Side-chain swaps in a minibinder against a Spirosoma GyrI-like protein

The target was a GyrI-like small molecule binding domain-containing protein from Spirosoma.

Target sequence, possibly a single domain: MYIERDKYDQLPFAIQTGALQLWGTLLASYQQANELHQLYQFNDFLAELHYNQQQQVVGISTFPVLIN

Starting minibinder: MSKEEEEREEREELKGRLKLYIAALENLEEQAKDSEEIAEEAREVREDAETYLAEADDMEVDELAEIVEDIRASISEILRRIREARAAQ

The two are predicted to dock like this:
């Protein structure tokens, strides 16, 4: 599944999260103070997800992966 | 919230990101095990990140933020090299 980073950034949180869970590659997860943090690779970018203590997504940041 | 409290919270957030990136680099080392050069780079970046994490409480917040972003950028570059190497096979 391919979605450009700029288009991805405009999607609602629920859709962004679902896309990562269905089609992304989980690189790492880390839990601090009962808040889960995840790093995904998706298409040509990285996405960091931050869940609150109630397991609701409260933040998503994307970063490009440079491709020659 | 005071300036000092804001910096303490930001430092803890940056340390959390660094821990996340260290875990990601461990994954990338395994993904790159068939390429000694790429795996060595991932290991070196992870070891640097672990050192920075141990020193994080002694750094200025702005300095730590720059280091965390540099580590993230290295992760992006290592991932690109892994994908490029696989495509060449």
């Amino acid at each position: 599944m391919y979605i450009e980073r700029d288009k991805y950034d405009q999607l609602p949180f629920a859709i962004q999260t679902g896309a990562l869970q269905l089609w992304g590659t989980l690189l790492a997860s880390y839990q601090q103070a009962n808040e889960l943090h995840q790093l995904y690779q998706f298409n040509d970018f990285l996405a960091e997800l931050h869940y609150n203590q109630q397991q609701q997504v409260v933040g998503i940041s994307t970063f490009p992966v440079l491709i020659n | 919230m005071s300036k000092e409290e804001e910096e303490r919270e930001e430092r803890e957030e940056l340390k959390g990101r660094l821990k996340l990136y260290i875990a990601a680099l461990e994954n990338l080392e395994e993904q790159a095990k068939d390429s000694e050069e790429i795996a060595e780079e991932a290991r070196e970046v992870r070891e640097d990140a672990e050192t920075y994490l141990a020193e994080a409480d002694d750094m200025e917040v702005d300095e730590l933020a720059e280091i965390v972003e540099d580590i993230r950028a290295s992760i992006s570059e290592i991932l690109r090299r892994i994908r490029e190497a696989r495509a060449a096979q």

Every structure and binding outcome here was computed, and none was measured in an experiment.

The first mutant, N27S+L79D+R83Q, pushed predicted binding sharply downward. In the starting binder, N27 on helix 1 and R83 on helix 3 hydrogen-bonded to the target backbone at L27 and N43, respectively, while L79 rested against target Q41. The mutant could not be placed reliably on the target. A shortened hydrogen-bonding side chain or a charge at a packing site may have hurt, but the swaps were not separated. The starting design remained the current lead.

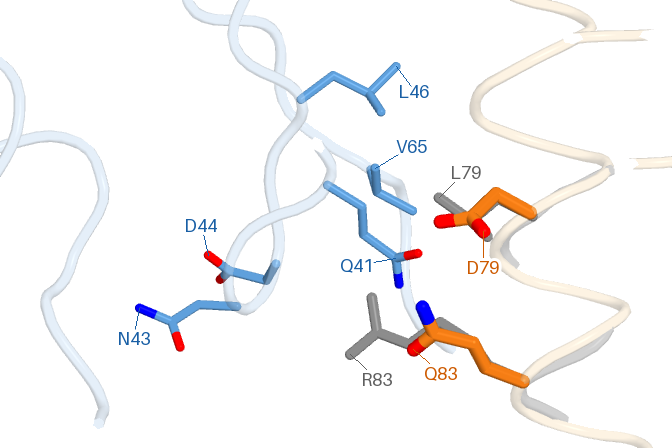
L79D+R83Q laid onto the earlier pose near target Q41, N43 and D44, with old side chains gray, new ones orange and target residues blue. Throughout, dashed lines are the polar contacts of just the one model drawn; the discussion ignores those that don't recur across predictions.

R72N left the design a far weaker binder in the prediction. R72, on helix 3, had lain against target F63, and with asparagine no dependable complex emerged. Arginine has a long hydrocarbon stem that can cover an aromatic ring, and the short, polar asparagine probably could not do the same.

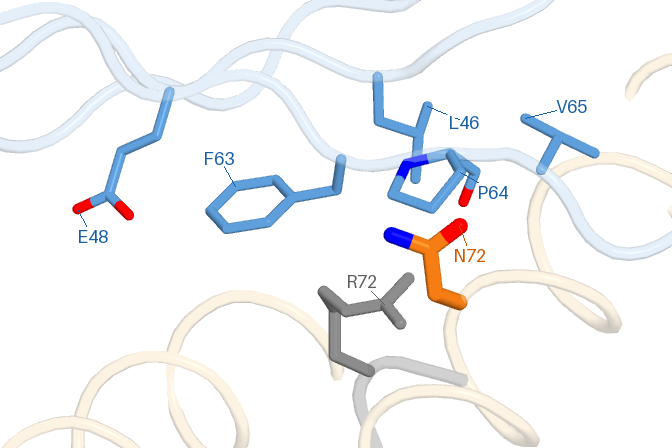
R72N near target L46, F63 and P64.

For I75S, the computed verdict was destabilizing for binding. Both side chains at this helix 3 position only grazed target L46. Elsewhere, binder N27 traded its hydrogen bond to the target L27 backbone for packing, binder Q31 gained a hydrogen bond to target Q41, and binder R80 gained packing against target V65. Isoleucine may have helped seat the helices, a role the added contacts did not replace.

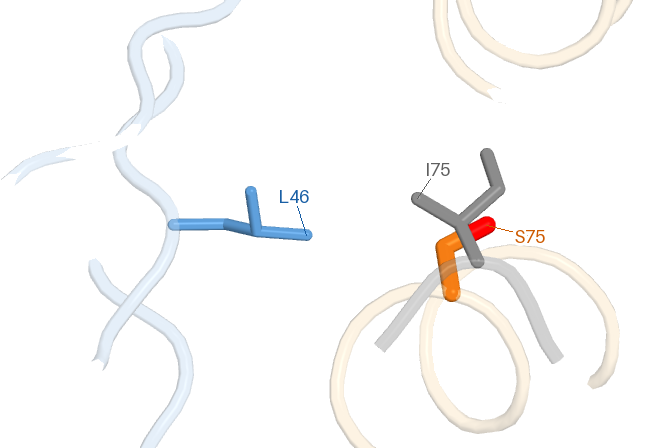
I75S beside target L46.

Put simply, L20Y+Q31M+L79S made the modelled binder stick far less tightly. L20, on helix 1, had nestled among target A28, S29, Y30, H37, Q38 and L39, while binder Q31 brushed target L27 and binder L79 met target Q41. The mutant had no trustworthy placement. Tyrosine may have been too bulky for the leucine's site, though the other swaps could also have contributed.

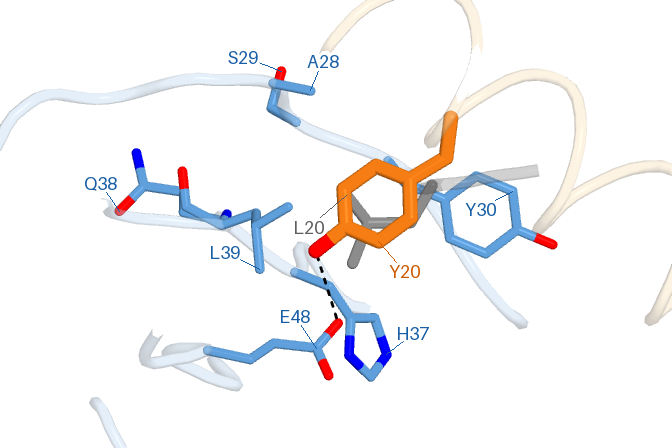
L20Y among target A28, S29, Y30, H37, Q38 and L39.

With E12K, predicted binding held steady. The helix 1 glutamate had hardly reached target Q32, whereas lysine packed against it, and binder N27 added packing against target L27. Neither these contacts nor the reversed charge brought a clear benefit, and the swap was not kept.

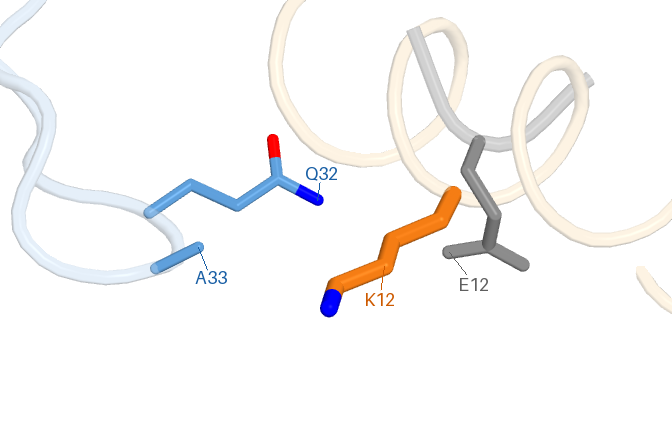
E12K near target Q32 and A33.

R17H+K19Y+Y21K drove computed binding steeply downward. All three positions lay on helix 1. R17 had formed a salt bridge with target E48, K19 had hydrogen-bonded to and lain against target Y30, and Y21 had packed against target L39 and E48 while hydrogen-bonding to the latter. Disturbing this whole cluster plausibly explained why no reliable complex was found, but no single swap could be blamed.

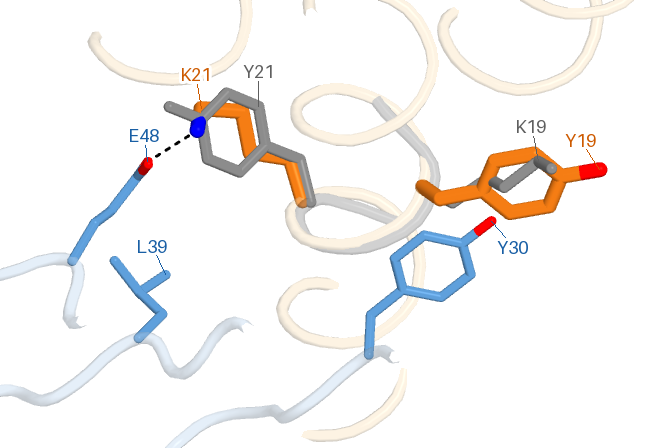
Y21K+K19Y near target Y30, L39 and E48.

E69I left the design an about equally good binder by prediction. Neither glutamate nor isoleucine at this helix 3 position made a lasting target contact, so the added hydrophobic surface apparently found no partner. The current lead was unchanged.

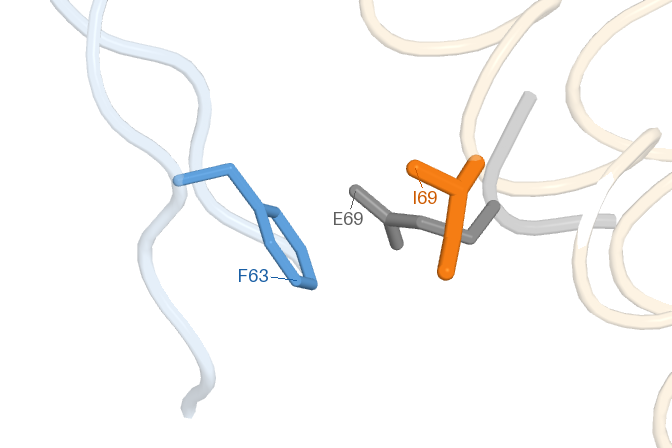
E69I with target F63.

The predicted verdict on Y21K+L79H+R83F was strongly destabilizing for binding. The swaps replaced the tyrosine that met target L39 and E48, the leucine against target Q41 and the arginine bonded to the target N43 backbone. Altering both contacting helices together may have been too much, although the mutant's position was too uncertain to reveal new contacts.

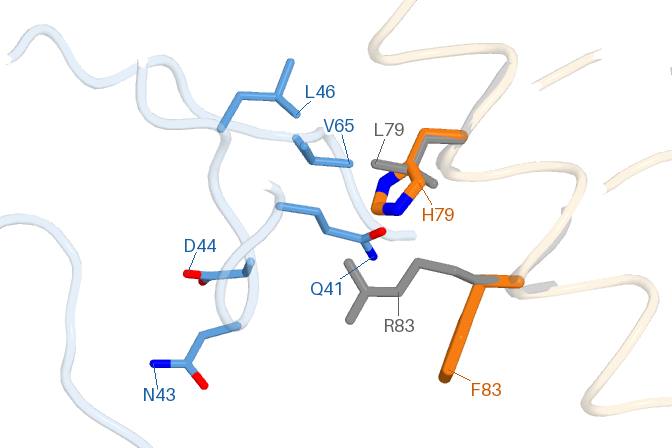
L79H+R83F laid onto the earlier pose near target Q41, N43 and V65.

L79V made the binder stick more tightly in the model. On helix 3, valine kept leucine's contact with target Q41 and added one with target V65, while binder S76 lost its packing against that same target residue. A compact, branched hydrophobic side chain seemed to fit here better than a longer one. This mutant became the current lead.

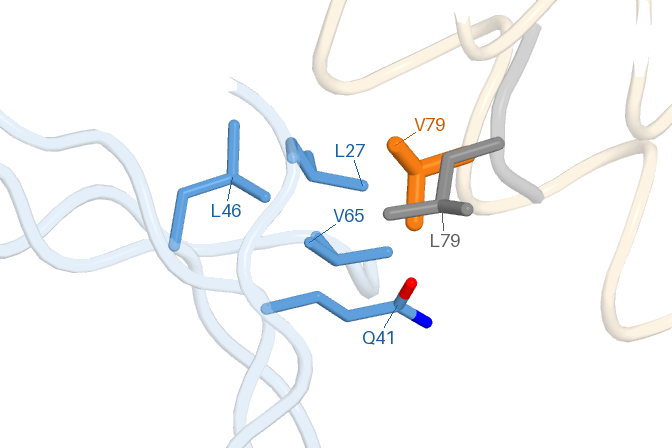
L79V among target L27, Q41, L46 and V65.

With I67V added to that lead, computed binding stayed level. This swap also trimmed a hydrophobic side chain on helix 3, but neither version engaged the target consistently. It was not carried forward.

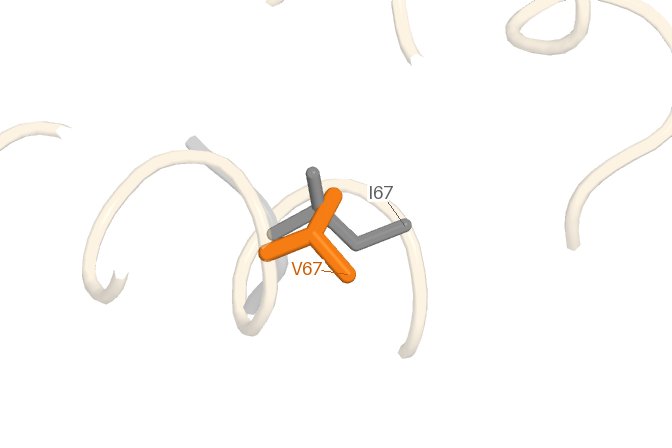
I67V, with no target residue close enough to draw.

A24P+L28F+R83K sent predicted binding far downward. On helix 1, A24 had lightly touched target L27, A28 and L39, and binder L28 had skimmed target L27. Binder R83 in the current lead bonded to the target N43 backbone and formed a salt bridge with target D44. No credible bound arrangement emerged. Proline, which interrupts a helix's backbone hydrogen bonds, was a natural suspect but was never tested alone.

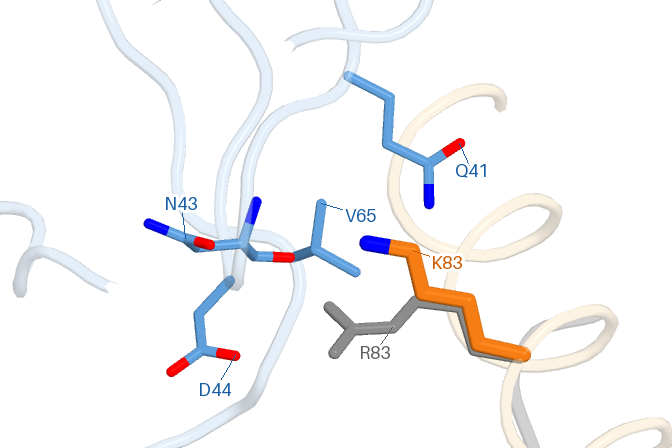
R83K laid onto the earlier pose near target Q41, N43 and D44.

A23L+S35F+I78S left the design a stronger predicted binder. On helix 1, A23 had only grazed target L27 and A28, whereas leucine packed against target Y30. Binder positions 35, in a loop, and 78, on helix 3, had no steady target contact before or after. Hydrophobic contact with the tyrosine ring was the most visible explanation, though the leucine's share was not isolated. All three swaps joined L79V in the current lead.

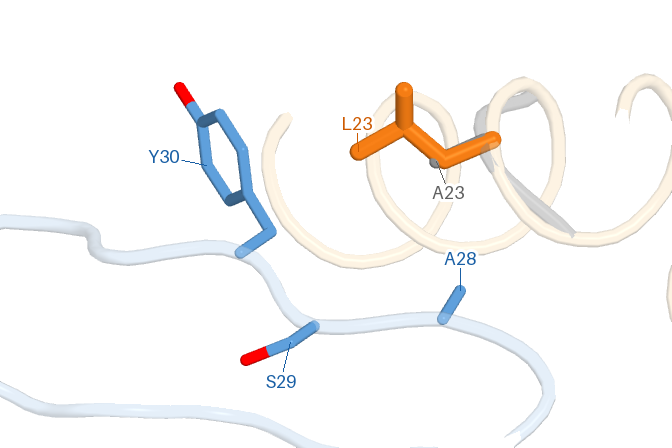
A23L beside target A28, S29 and Y30.

For S76T, the modelled effect on binding was neutral. Serine on helix 3 had hydrogen-bonded to the target P64 backbone, while threonine, with its extra methyl group, leaned on target L46 instead. The exchange of a polar contact for a nonpolar one appeared roughly even, and the current lead stood.

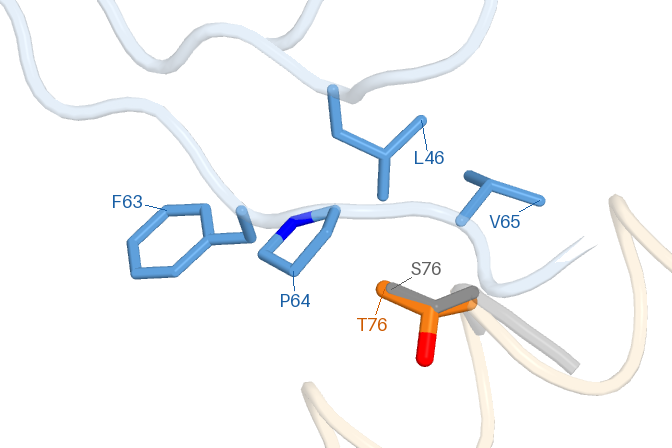
S76T near target L46, P64 and V65.

R72L made the binder stick about as tightly as before in the prediction. Leucine preserved the packing against target F63, which, set beside the asparagine result, suggested that this position needed nonpolar surface more than charge. The salt bridge between binder R17 and target E48 disappeared without an evident net cost. The swap was not adopted.

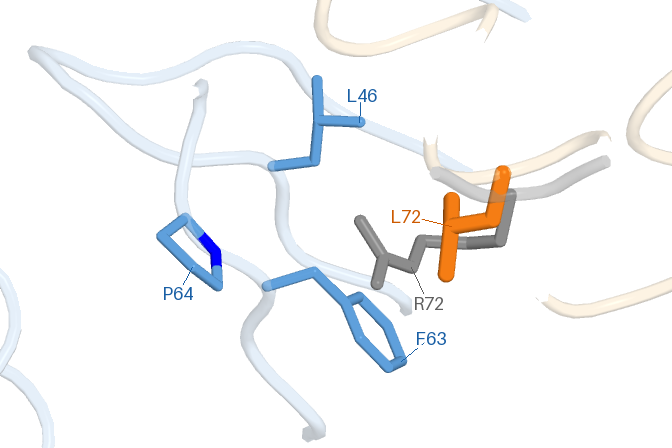
R72L beside target L46, F63 and P64.

With E13F+R17I+R72K, predicted binding weakened greatly. Binder E13 had just reached target Q32, binder R17 had paired with target E48, and binder R72 had covered target F63. The mutant could not be positioned with confidence. Because the previous mutant had tolerated losing the salt bridge, that loss alone seemed an insufficient explanation, and the cause stayed unresolved.

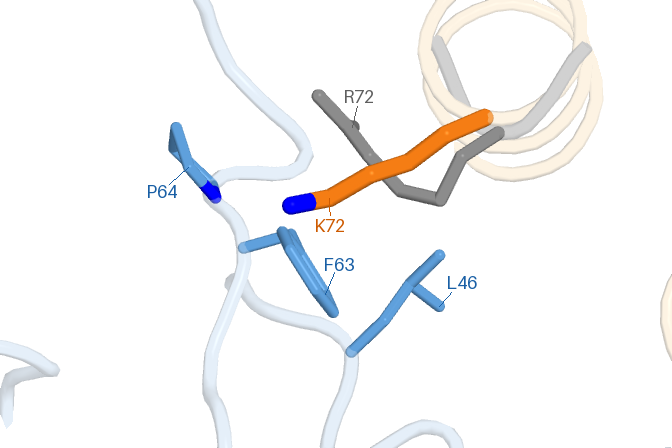
R72K laid onto the earlier pose near target L46, F63 and P64.

N27F pushed modelled binding a long way downward. The helix 1 asparagine had hydrogen-bonded to the backbone of target L27, in a strand, and its replacement gave no reliable complex. Phenylalanine's side chain cannot make that bond and takes much more room, so lost bonding, crowding or both could have been responsible.

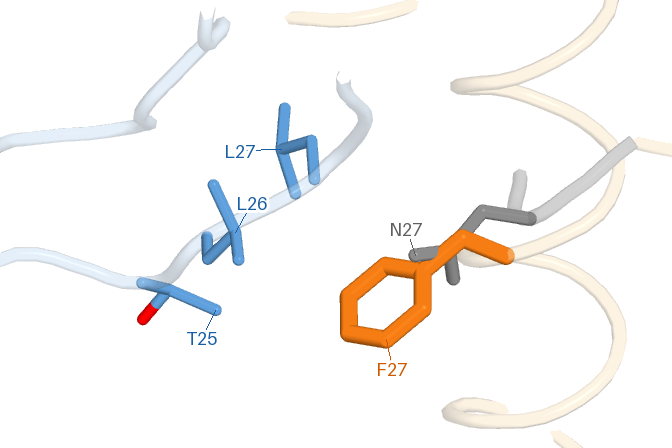
N27F beside target T25, L26 and L27.

K19H+S76T+R83M left the design a stronger binder by computation. Histidine kept lysine's packing against target Y30 without its hydrogen bond. Threonine packed against target V65 in place of serine's bond to the target P64 backbone. Methionine gave up arginine's bonds to target N43 and D44 and only brushed target Q41, N43, V65 and L66. Meanwhile, binder V79 gained contact with target L46, and binder Y21 lost its packing against target L39.

Better nonpolar packing along helix 3 may have outweighed the lost polar bonds, which often contribute little when water competes for them. S76T alone had been neutral, so the gain apparently needed at least one of its companions. All three entered the current lead.

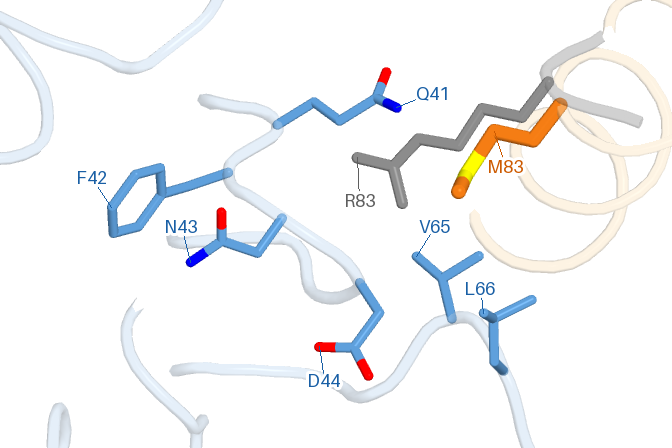
R83M near target Q41, N43, D44, V65 and L66.

The computed verdict on E30R was neutral for binding. Neither side chain at this helix 1 position held a target contact, which probably explained why reversing the charge mattered so little. The current lead kept its glutamate.

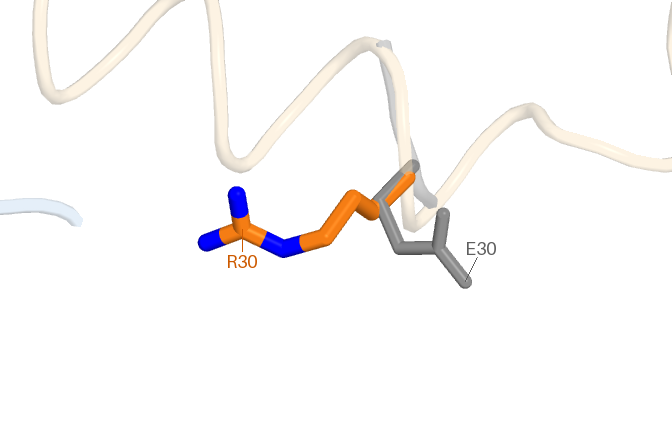
E30R, with no target residue near enough to show.

Put simply, I38V left the binder predicted to stick much as before. The position lay on helix 2, where neither isoleucine nor valine made persistent contact with the target. The swap was left out.

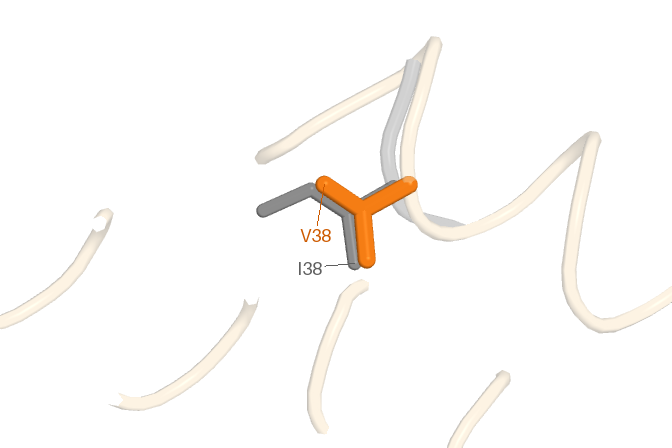
I38V, with no target residue within drawing range.

The best design overall carried K19H+A23L+S35F+S76T+I78S+L79V+R83M. Its interface was modelled with confidence, and its predicted binding was far better than that of the starting design.

Final sequence: MSKEEEEREEREELKGRLHLYILALENLEEQAKDFEEIAEEAREVREDAETYLAEADDMEVDELAEIVEDIRASITESVRRIMEARAAQ

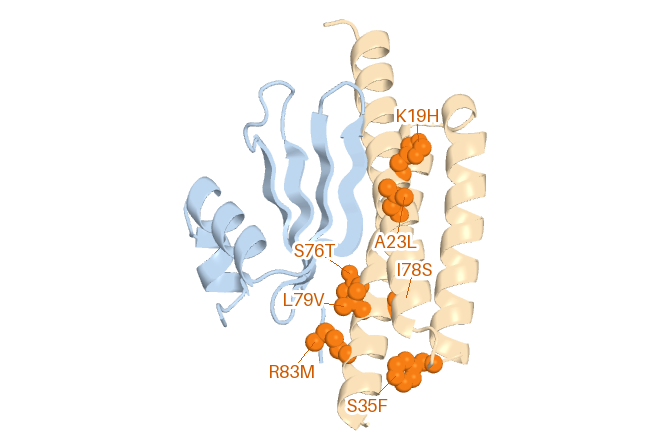
The whole final complex, with the target pale blue, the binder pale orange and side chains that differ from the start as orange spheres.

The predictions favored a binder that laid helices 1 and 3 against the target's strands and a neighboring loop. On helix 1, binder L20 sat in the patch around target A28, Y30 and L39, while binder H19 and L23 packed against target Y30. Binder R17 and Y21 supplied polar partners for target E48, although the salt bridge was dispensable in one mutant. Binder position 27 favored asparagine, small and able to hydrogen-bond to the target L27 backbone, over a bulky aromatic.

On helix 3, the predictions favored enough hydrocarbon at binder position 72 to cover target F63, from either arginine or leucine, and a compact valine at position 79 against target Q41, L46 and V65. Binder T76 and R80 added packing against target V65, and binder I75 was worth keeping despite its slight contact. Single swaps at positions with little or no target contact were otherwise neutral.

The clearest things to avoid, by prediction, were short polar side chains at binder positions 72 and 75 and phenylalanine at 27. Tyrosine at 20, lysine at 21, proline at 24 and polar or charged residues at 79 also looked unfavorable, but they appeared only alongside other swaps, so those cautions were less certain.